Q: Which surface of the putative pre-16S rRNA nuclease does this antibody Fv cover?

Target: MIPTTLAIDFGTVRIGLAVSRATLADPLEIIPNDETVFTRIKKILSEENIEQIVVGLSEQEMAEKSRGFAAELAKHTDLPIFFTDETLSSKTVHEKLQTAKKSKRSGHIDHFAAAEFLQQWIDNQEAGV

Starting design: VH: EVQLVQSGAEVKKPGESLKISCKGSGYKSTYYYLGWVRQMPGKGLEWMGLIRPYDSNTEYSPSFQGQVTISADKSITTAYLQWSSLKASDTAMYYCARVTPNTVGGTISWGQGTLVTVSS VL: DIVMTQTPLSSPVTLGQPASISCRSSQSLYKEFYGDQLSWLQQRPGQPPRLLIYEASTRASGVPDRFSGSGAGTDFTLKISRVEAEDVGVYYCMQILQLPLTFGGGTKVEIK

The two are predicted to dock like this:
């Protein structure tokens, strides 16, 4: 059974969050990436009883920024922080949204992207280190 | 702040059993590994093995496989090191460590040590 | 198992002079996204080990900047730019890439 996990889809302007409590990942929210970001995340870690964190890594330059964000986050929590590749998850999210009805014209999908790569990470999690 | 507090020093005779403990505090995750390190008098550090309290996933270094038992109680974030029959060659300092392999900023935290003296 | 080989075994150093300790691993310690999974430890006489450097080159909190780590892959170096009396002790490299975790044999630093 996987520990309660917070997934972080890092962006320079916005951060998408998702959570899992057992085997299913759900989008949680989108928060601004400003000077309050770590305070907001710490509050969520407490309120959602998070036991571990996974940060998605995308393409080259953004992956470097995501690693930098994770390194700074590690100074604000003692929870273990892992990385996972989010490239395929982003494509899957776009495909799912393309089949959705046109009930909304604009909306950020960062927390759905977080939920998708969290679900893939949970499904692929192996026993041991 | 992460703290690892080990049980007190032990003076034992060969053939006796022993169980020493390491209690972690200052963190909530049971997914971190707790491990045991032996330092024989005047010698270097030797990794004995580790346990992840979350699922009791346990790994022993080859030279310690079958020589000791490592266990955990995740409800109190405690790891144990246990001998069924001590030998004089078990005289050493034993350190507990918390390790975070394959994580961001992977670090190691150390307990204060438990001196075990085995003599006839 | 990953074998960690440390040199020298002993490093007597004049106070205020630099010291350099080498560590070689039997296989690369690089982990994609996480960097080189190599740590340096200090053990002062009569004390437990203390983390100095992690990820090959990142100083742990409270570690003076006279300590620096460098290297990558299989070859790593710990340097003390100006040895002080409090730096006497044994230094170990350690890999946390895979189980079982393994240590170098240690390097004793002492003032001559």
């Amino acid at each position: 059974m996987i520990p309660t996990t917070l997934a972080i889809d890092f962006g320079t302007v916005r951060i998408g969050l998702a959570v899992s409590r057992a085997t299913l990942a759900d989008p949680l929210e989108i928060i601004p990436n400003d000077e309050t970001v770590f305070t907001r995340i710490k509050k969520i870690l407490s309120e959602e009883n998070i036991e571990q964190i996974v940060v998605g890594l995308s393409e080259q330059e953004m992956a470097e920024k995501s690693r930098g964000f994770a390194a700074e986050l590690a100074k604000h929590t003692d929870l273990p922080i892992f990385f996972t590749d989010e490239t395929l998850s982003s494509k899957t999210v776009h495909e799912k949204l393309q089949t959705a009805k046109k009930s909304k014209r604009s909306g950020h999908i960062d927390h759905f992207a977080a939920a998708e790569f969290l679900q893939q990470w949970i499904d692929n999690q192996e026993a041991g280190v | 702040e992460v703290q690892l507090v080990q049980s007190g020093a032990e003076v034992k005779k060969p053939g006796e059993s022993l169980k020493i403990s390491c209690k972690g505090s200052g963190y909530k995750s049971t997914y971190y590994y707790l491990g045991w390190v032996r330092q024989m008098p005047g010698k270097g550090l030797e990794w004995m093995g580790l346990i992840r309290p979350y699922d009791s996933n346990t790994e022993y270094s080859p030279s310690f496989q079958g020589q000791v038992t490592i266990s955990a109680d995740k409800s109190i974030t405690t790891a144990y090191l246990q001998w069924s029959s001590l030998k004089a060659s078990d005289t050493a300092m034993y350190y507990c460590a918390r390790v975070t392999p394959n994580t961001v900023g992977g670090t190691i935290s150390w307990g204060q040590g438990t001196l075990v003296t085995v003599s006839s | 198992d990953i074998v960690m080989t440390q040199t020298p075994l002993s490093s007597p150093v004049t106070l205020g002079q630099p010291a350099s300790i080498s560590c070689r691993s039997s296989q690369s310690l690089y982990k994609e996204f996480y960097g080189d999974q190599l740590s340096w430890l200090q053990q002062r006489p009569g004390q437990p080990p203390r983390l100095l450097i992690y990820e090959a080159s990142t100083r742990a909190s409270g570690v003076p900047d006279r300590f620096s780590g460098s290297g990558a892959g299989t070859d790593f170096t710990l340097k003390i730019s100006r040895v002080e009396a409090e730096d006497v002790g044994v230094y170990y490299c350690m890999q946390i890439l895979q189980l079982p975790l393994t240590f170098g044999g240690g390097t004793k630093v002492e003032i001559k």

A: It covers a patch of strands and the neighboring helix and loop. With each chain numbered sequentially, heavy V104 lies against target A70, I81 and F83, while light F33 and Y34 also meet target F83. Heavy Y32 reaches the target loop at D78 and P80, and heavy Y54 its N-terminus. All structures and binding changes here are computed predictions, not measurements.

Q: Does the first step, heavy Y54W/N57Y/N102V, tend to improve or spoil binding?

A: It tends to spoil predicted binding, so the start remains the baseline. In CDR-H2, heavy Y54 originally touches target M1 and P3 and hydrogen-bonds to the M1 backbone, while heavy N57 has no stable partner. Heavy N102 in CDR-H3 grazes target F82 and V129. The variant cannot be placed reliably, and no single swap can be blamed.

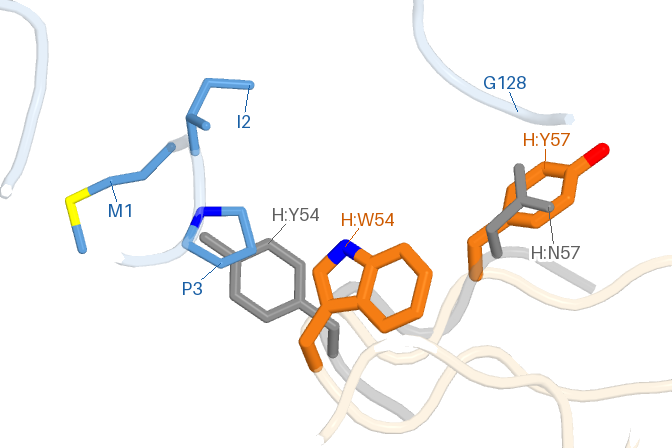
Heavy Y54W/N57Y overlaid on the earlier pose near target M1, I2 and P3, with old side chains gray, new ones orange and target residues blue. Here and below, any dashes link polar atoms that lie close in one sampled model; the description keeps to bonds found in a majority of the models.

Q: How would you describe the impact of heavy T100K on binding?

A: Negligible, most likely, and the baseline stays. This CDR-H3 threonine makes no lasting contact. The lysine hydrogen-bonds to the backbone of target D78, and heavy R98 gains a salt bridge to that aspartate. However, heavy Y32 loses its hydrogen bond to target D78 and its packing against P80, so gains and losses may cancel.

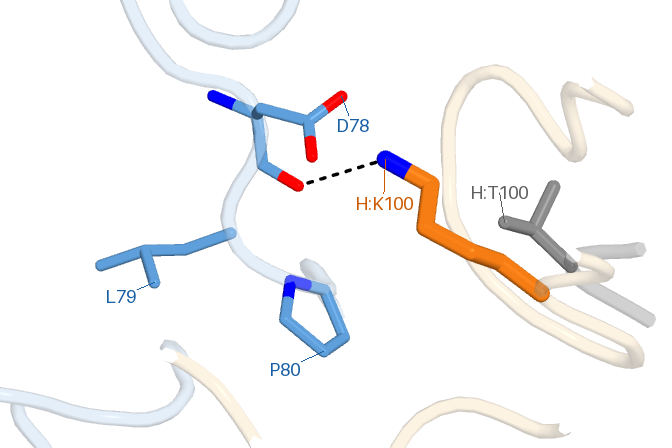
Heavy T100K with target D78, L79 and P80.

Q: Would the antibody bind better or worse after heavy Y54R/P101I/N102G?

A: Better, by prediction, and this becomes the baseline. Heavy R54 gives up the tyrosine's contacts with target M1 and only brushes P3. In CDR-H3, heavy I101 loses the proline's contact with target V129, and heavy G102 just grazes target F82. Heavy Y31 also leaves target P3, and heavy Y32 leaves target D78 and P80. These losses don't explain the gain, and the swaps' contributions can't be separated.

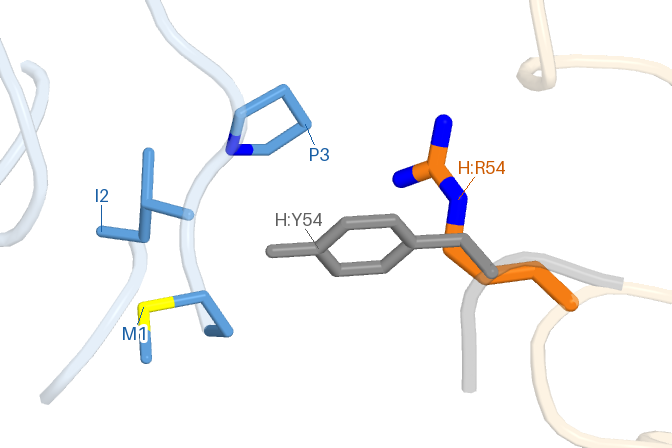
Heavy Y54R with target M1, I2 and P3.

Q: Could light F33D give the antibody a tighter hold?

A: Yes, a tighter hold is predicted, and the swap is kept. In the baseline, this CDR-L1 phenylalanine rests against target L57 and F83, and its backbone hydrogen-bonds to target R67. Aspartate keeps both packing partners and forms a salt bridge with the arginine. Matching that positive charge on the helix probably accounts for the gain.

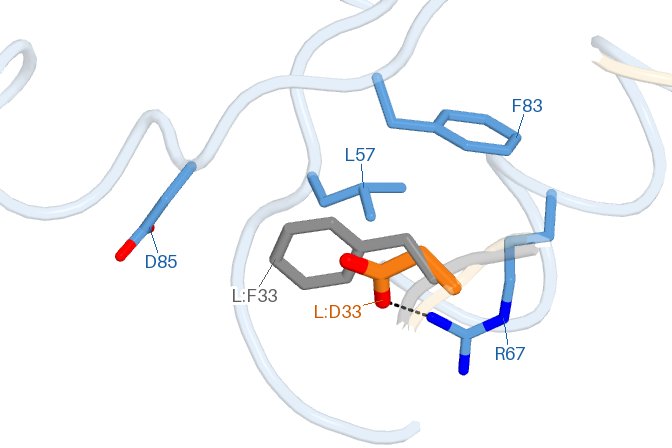
Light F33D with target L57, R67, F83 and D85.

Q: Does light Y34W tend to help or harm binding?

A: It is predicted to harm it badly, so tyrosine stays. This CDR-L1 residue lies against target F82 and F83 and hydrogen-bonds to the F83 backbone. With tryptophan, no dependable pose emerges. The larger ring, lacking a hydroxyl, may be unable to fit the strand the same way.

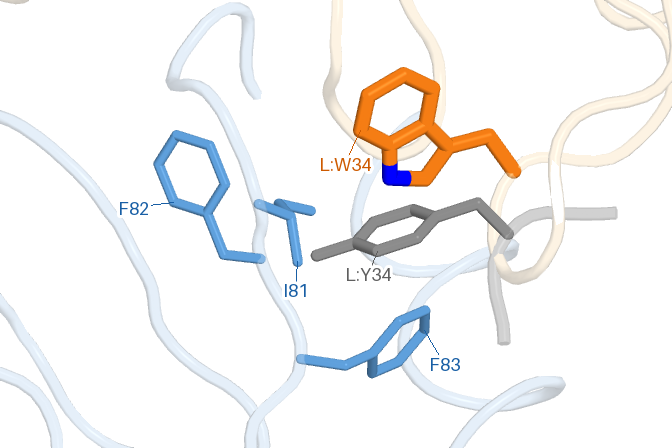
Light Y34W with target I81, F82 and F83.

Q: What impact does heavy T107S have?

A: A negligible one on predicted binding, so the baseline stands. Neither residue at this CDR-H3 position steadily engages the target, which probably makes the methyl group dispensable.

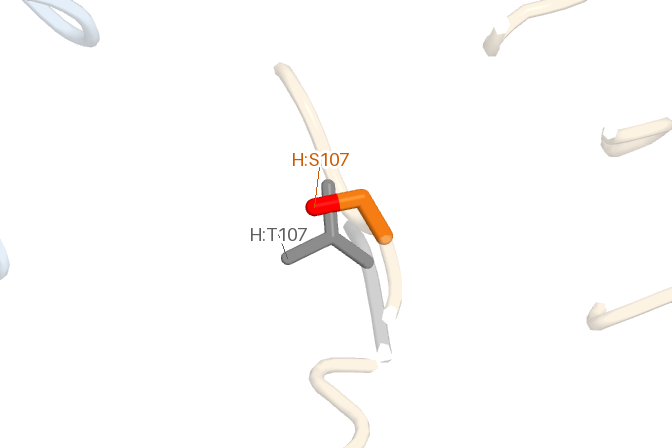
Heavy T107S, with no target residue near enough to draw.

Q: Would binding be better or worse after heavy K28N/S29L with light D33V?

A: Far worse, the prediction says, and nothing is kept. In the baseline, the backbones of heavy K28 and S29 in CDR-H1 hydrogen-bond to target D78, and the serine nestles against target D78 and L79. Valine cannot reproduce light D33's salt bridge to target R67. That is a plausible cost, but with three swaps and no trustworthy pose, the cause stays open.

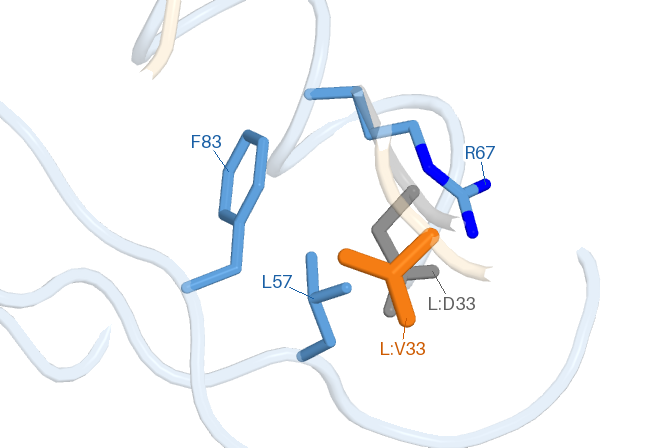
Light D33V with target L57, R67 and F83.

Q: Could light L99V tighten the hold?

A: No, the modelled hold stays similar, and leucine remains. This CDR-L3 residue touches target V129 in the starting design but has no regular partner in the current baseline. Valine finds none either, so shortening the side chain seems to matter little.

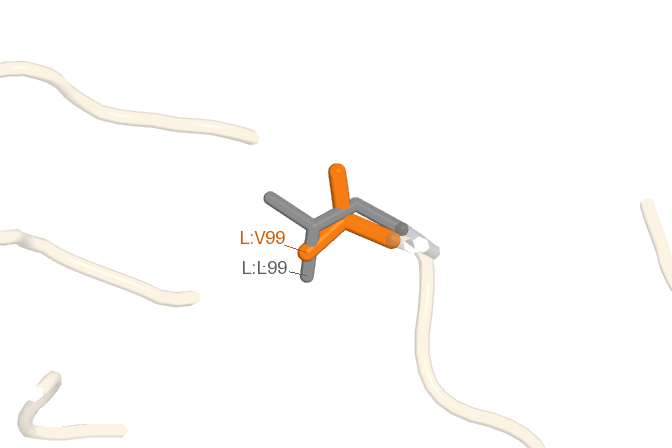
Light L99V, with no target residue near enough to draw.

Q: Does heavy S56G/G102K with light D33F tend to improve or spoil binding?

A: It is expected to spoil it greatly, so the baseline holds. Heavy position 56 in CDR-H2 has no stable contact either way, and heavy K102 skims target F82 as the glycine does. Light F33 still meets target L57 and F83 but lacks the salt bridge to R67. That reverses an earlier gain and probably contributes, though the heavy swaps may add to the damage.

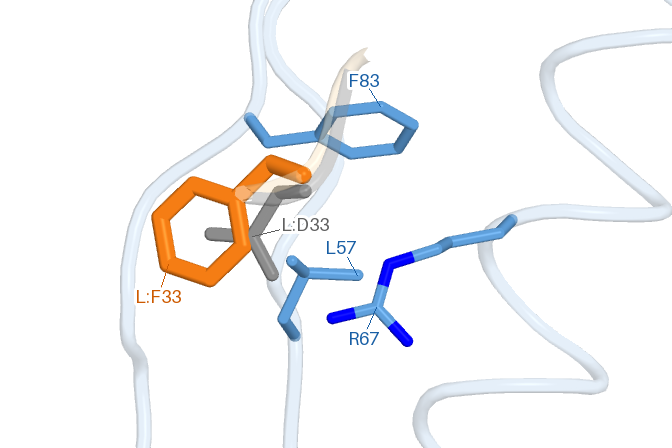
Light D33F with target L57, R67 and F83.

Q: How would you describe the impact of heavy R54Y/T107S with light D33G?

A: Strongly negative in the prediction, and the step is discarded. Heavy Y54 recovers its contacts with target M1 and P3, heavy T103 gains packing against target F82, and heavy S107 stays unengaged. Light G33, with no side chain, loses the salt bridge and only grazes target L57, R67 and F83. That loss plausibly outweighs the added contacts, though this step doesn't isolate it.

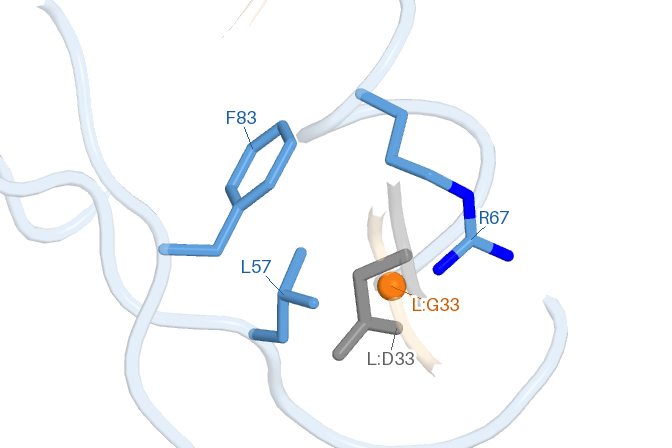
Light D33G with target L57, R67 and F83.

Q: Would the antibody bind better or worse after light Y34I?

A: Far worse, as modelled, so tyrosine stays again. Isoleucine scarcely reaches target F83, losing both the hydrogen bond to its backbone and the packing against target F82. Since tryptophan also fares badly, hydrophobic bulk seems insufficient, and the site probably favors tyrosine's particular shape and hydrogen bonding.

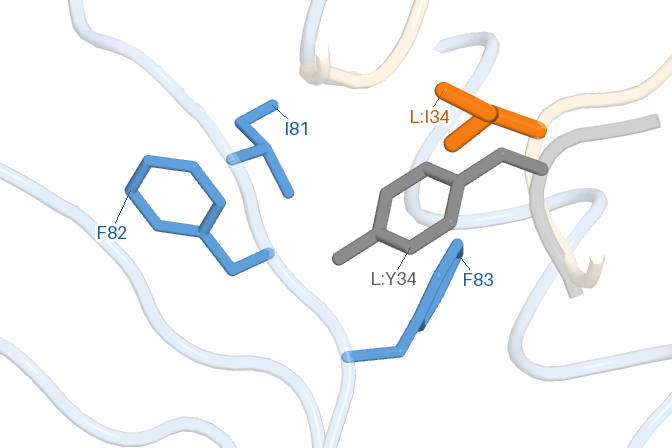
Light Y34I with target I81, F82 and F83.

Q: Could heavy T100K give the current baseline a tighter hold?

A: Yes, the predicted hold is tighter, and the swap joins the baseline. Where threonine has no firm contact, lysine makes both a hydrogen bond to the target D78 backbone and a salt bridge to its side chain. Heavy R98 also gains a bridge to that aspartate, while heavy K28 loses its backbone bond to it. Unlike in the earlier attempt, the lysine pairs its own charge, and heavy Y32's contacts are already gone, which may explain the different outcome.

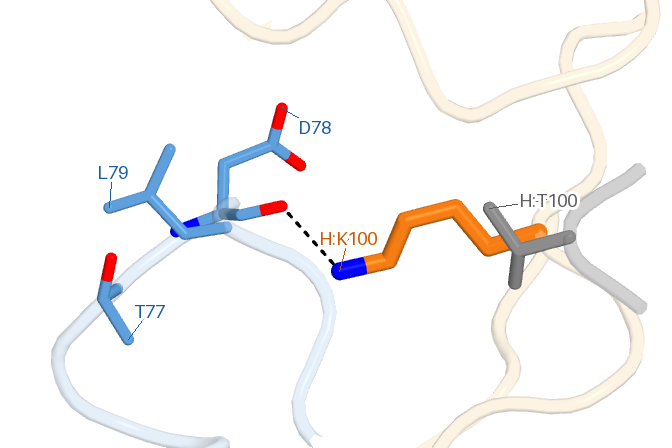
Heavy T100K with target T77, D78 and L79.

Q: Does heavy Y27R/V104N with light T58Q tend to improve or spoil binding?

A: It spoils predicted binding severely, leaving no reliable pose, and is dropped. In the baseline, heavy Y27 in CDR-H1 only brushes target D78, as light T58 in CDR-L2 does target K75. Heavy V104 in CDR-H3 sits against target A70, I81 and F83 and bonds backbone to backbone with I81. Polar asparagine in that hydrophobic patch is the likeliest culprit, but it isn't tested alone.

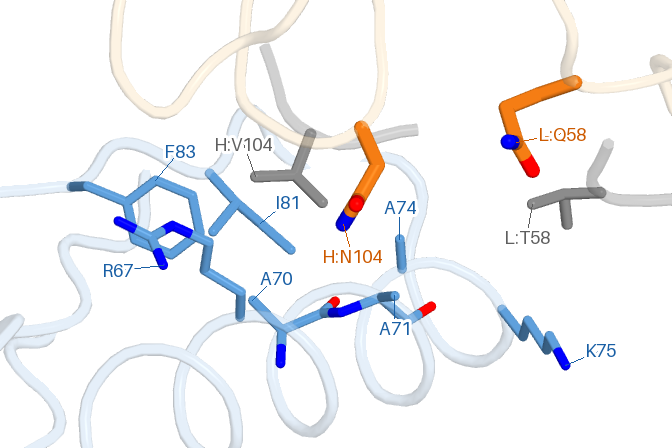
Heavy V104N and light T58Q with target A70, K75, I81 and F83.

Q: What is the impact of heavy S29Y?

A: Negative, most likely, so the baseline is unchanged. By now this CDR-H1 serine only lightly touches target D78, L79 and P80. Tyrosine makes no lasting contact, although heavy Y31 regains packing against target P3. The ring may be too bulky beside the target loop, but such faint contacts don't settle the reason.

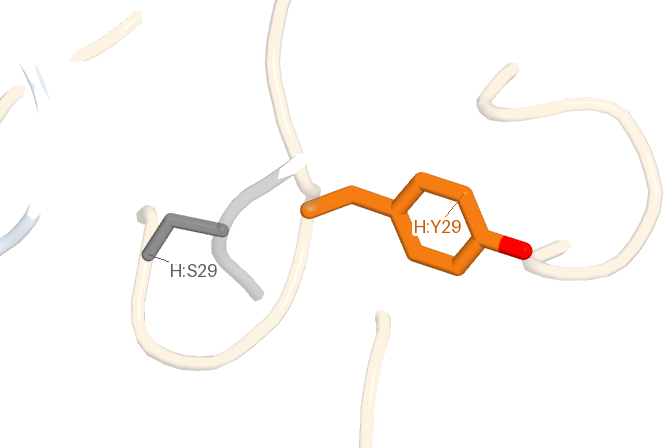
Heavy S29Y, with the old binder overlaid on the new pose and no target residue near enough to draw.

Q: Which design is best overall?

A: The one carrying heavy Y54R/T100K/P101I/N102G and light F33D. It is predicted to bind far better than the start, with a confidently modelled interface.

Final design: VH: EVQLVQSGAEVKKPGESLKISCKGSGYKSTYYYLGWVRQMPGKGLEWMGLIRPRDSNTEYSPSFQGQVTISADKSITTAYLQWSSLKASDTAMYYCARVKIGTVGGTISWGQGTLVTVSS VL: DIVMTQTPLSSPVTLGQPASISCRSSQSLYKEDYGDQLSWLQQRPGQPPRLLIYEASTRASGVPDRFSGSGAGTDFTLKISRVEAEDVGVYYCMQILQLPLTFGGGTKVEIK

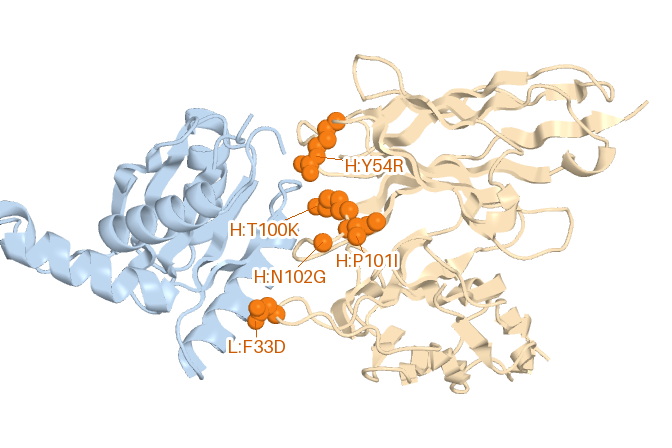
The final complex, with the target pale blue, the binder pale orange and side chains that differ from the start as orange spheres.

Q: What does this target want from a binder?

A: The predictions favor packing and hydrogen bonds along the target strand from I81 to F83, flanked by complementary charges. A small hydrophobic residue suits heavy 104, and tyrosine suits light 34. Heavy T103 hydrogen-bonds to the target I81 backbone, and heavy Y31 covers target P80 and F82. On one flank, acidic light D33 pairs with target R67. On the other, basic heavy R98 and K100 pair with target D78, though the lysine's benefit depends on the surrounding sequence.

They disfavor tryptophan or isoleucine at light 34, tyrosine at heavy 29, and combinations that remove the acid at light 33 or make heavy 104 polar. Contacts with the target's termini appear dispensable, and conservative swaps at heavy 107 or light 99 offer little.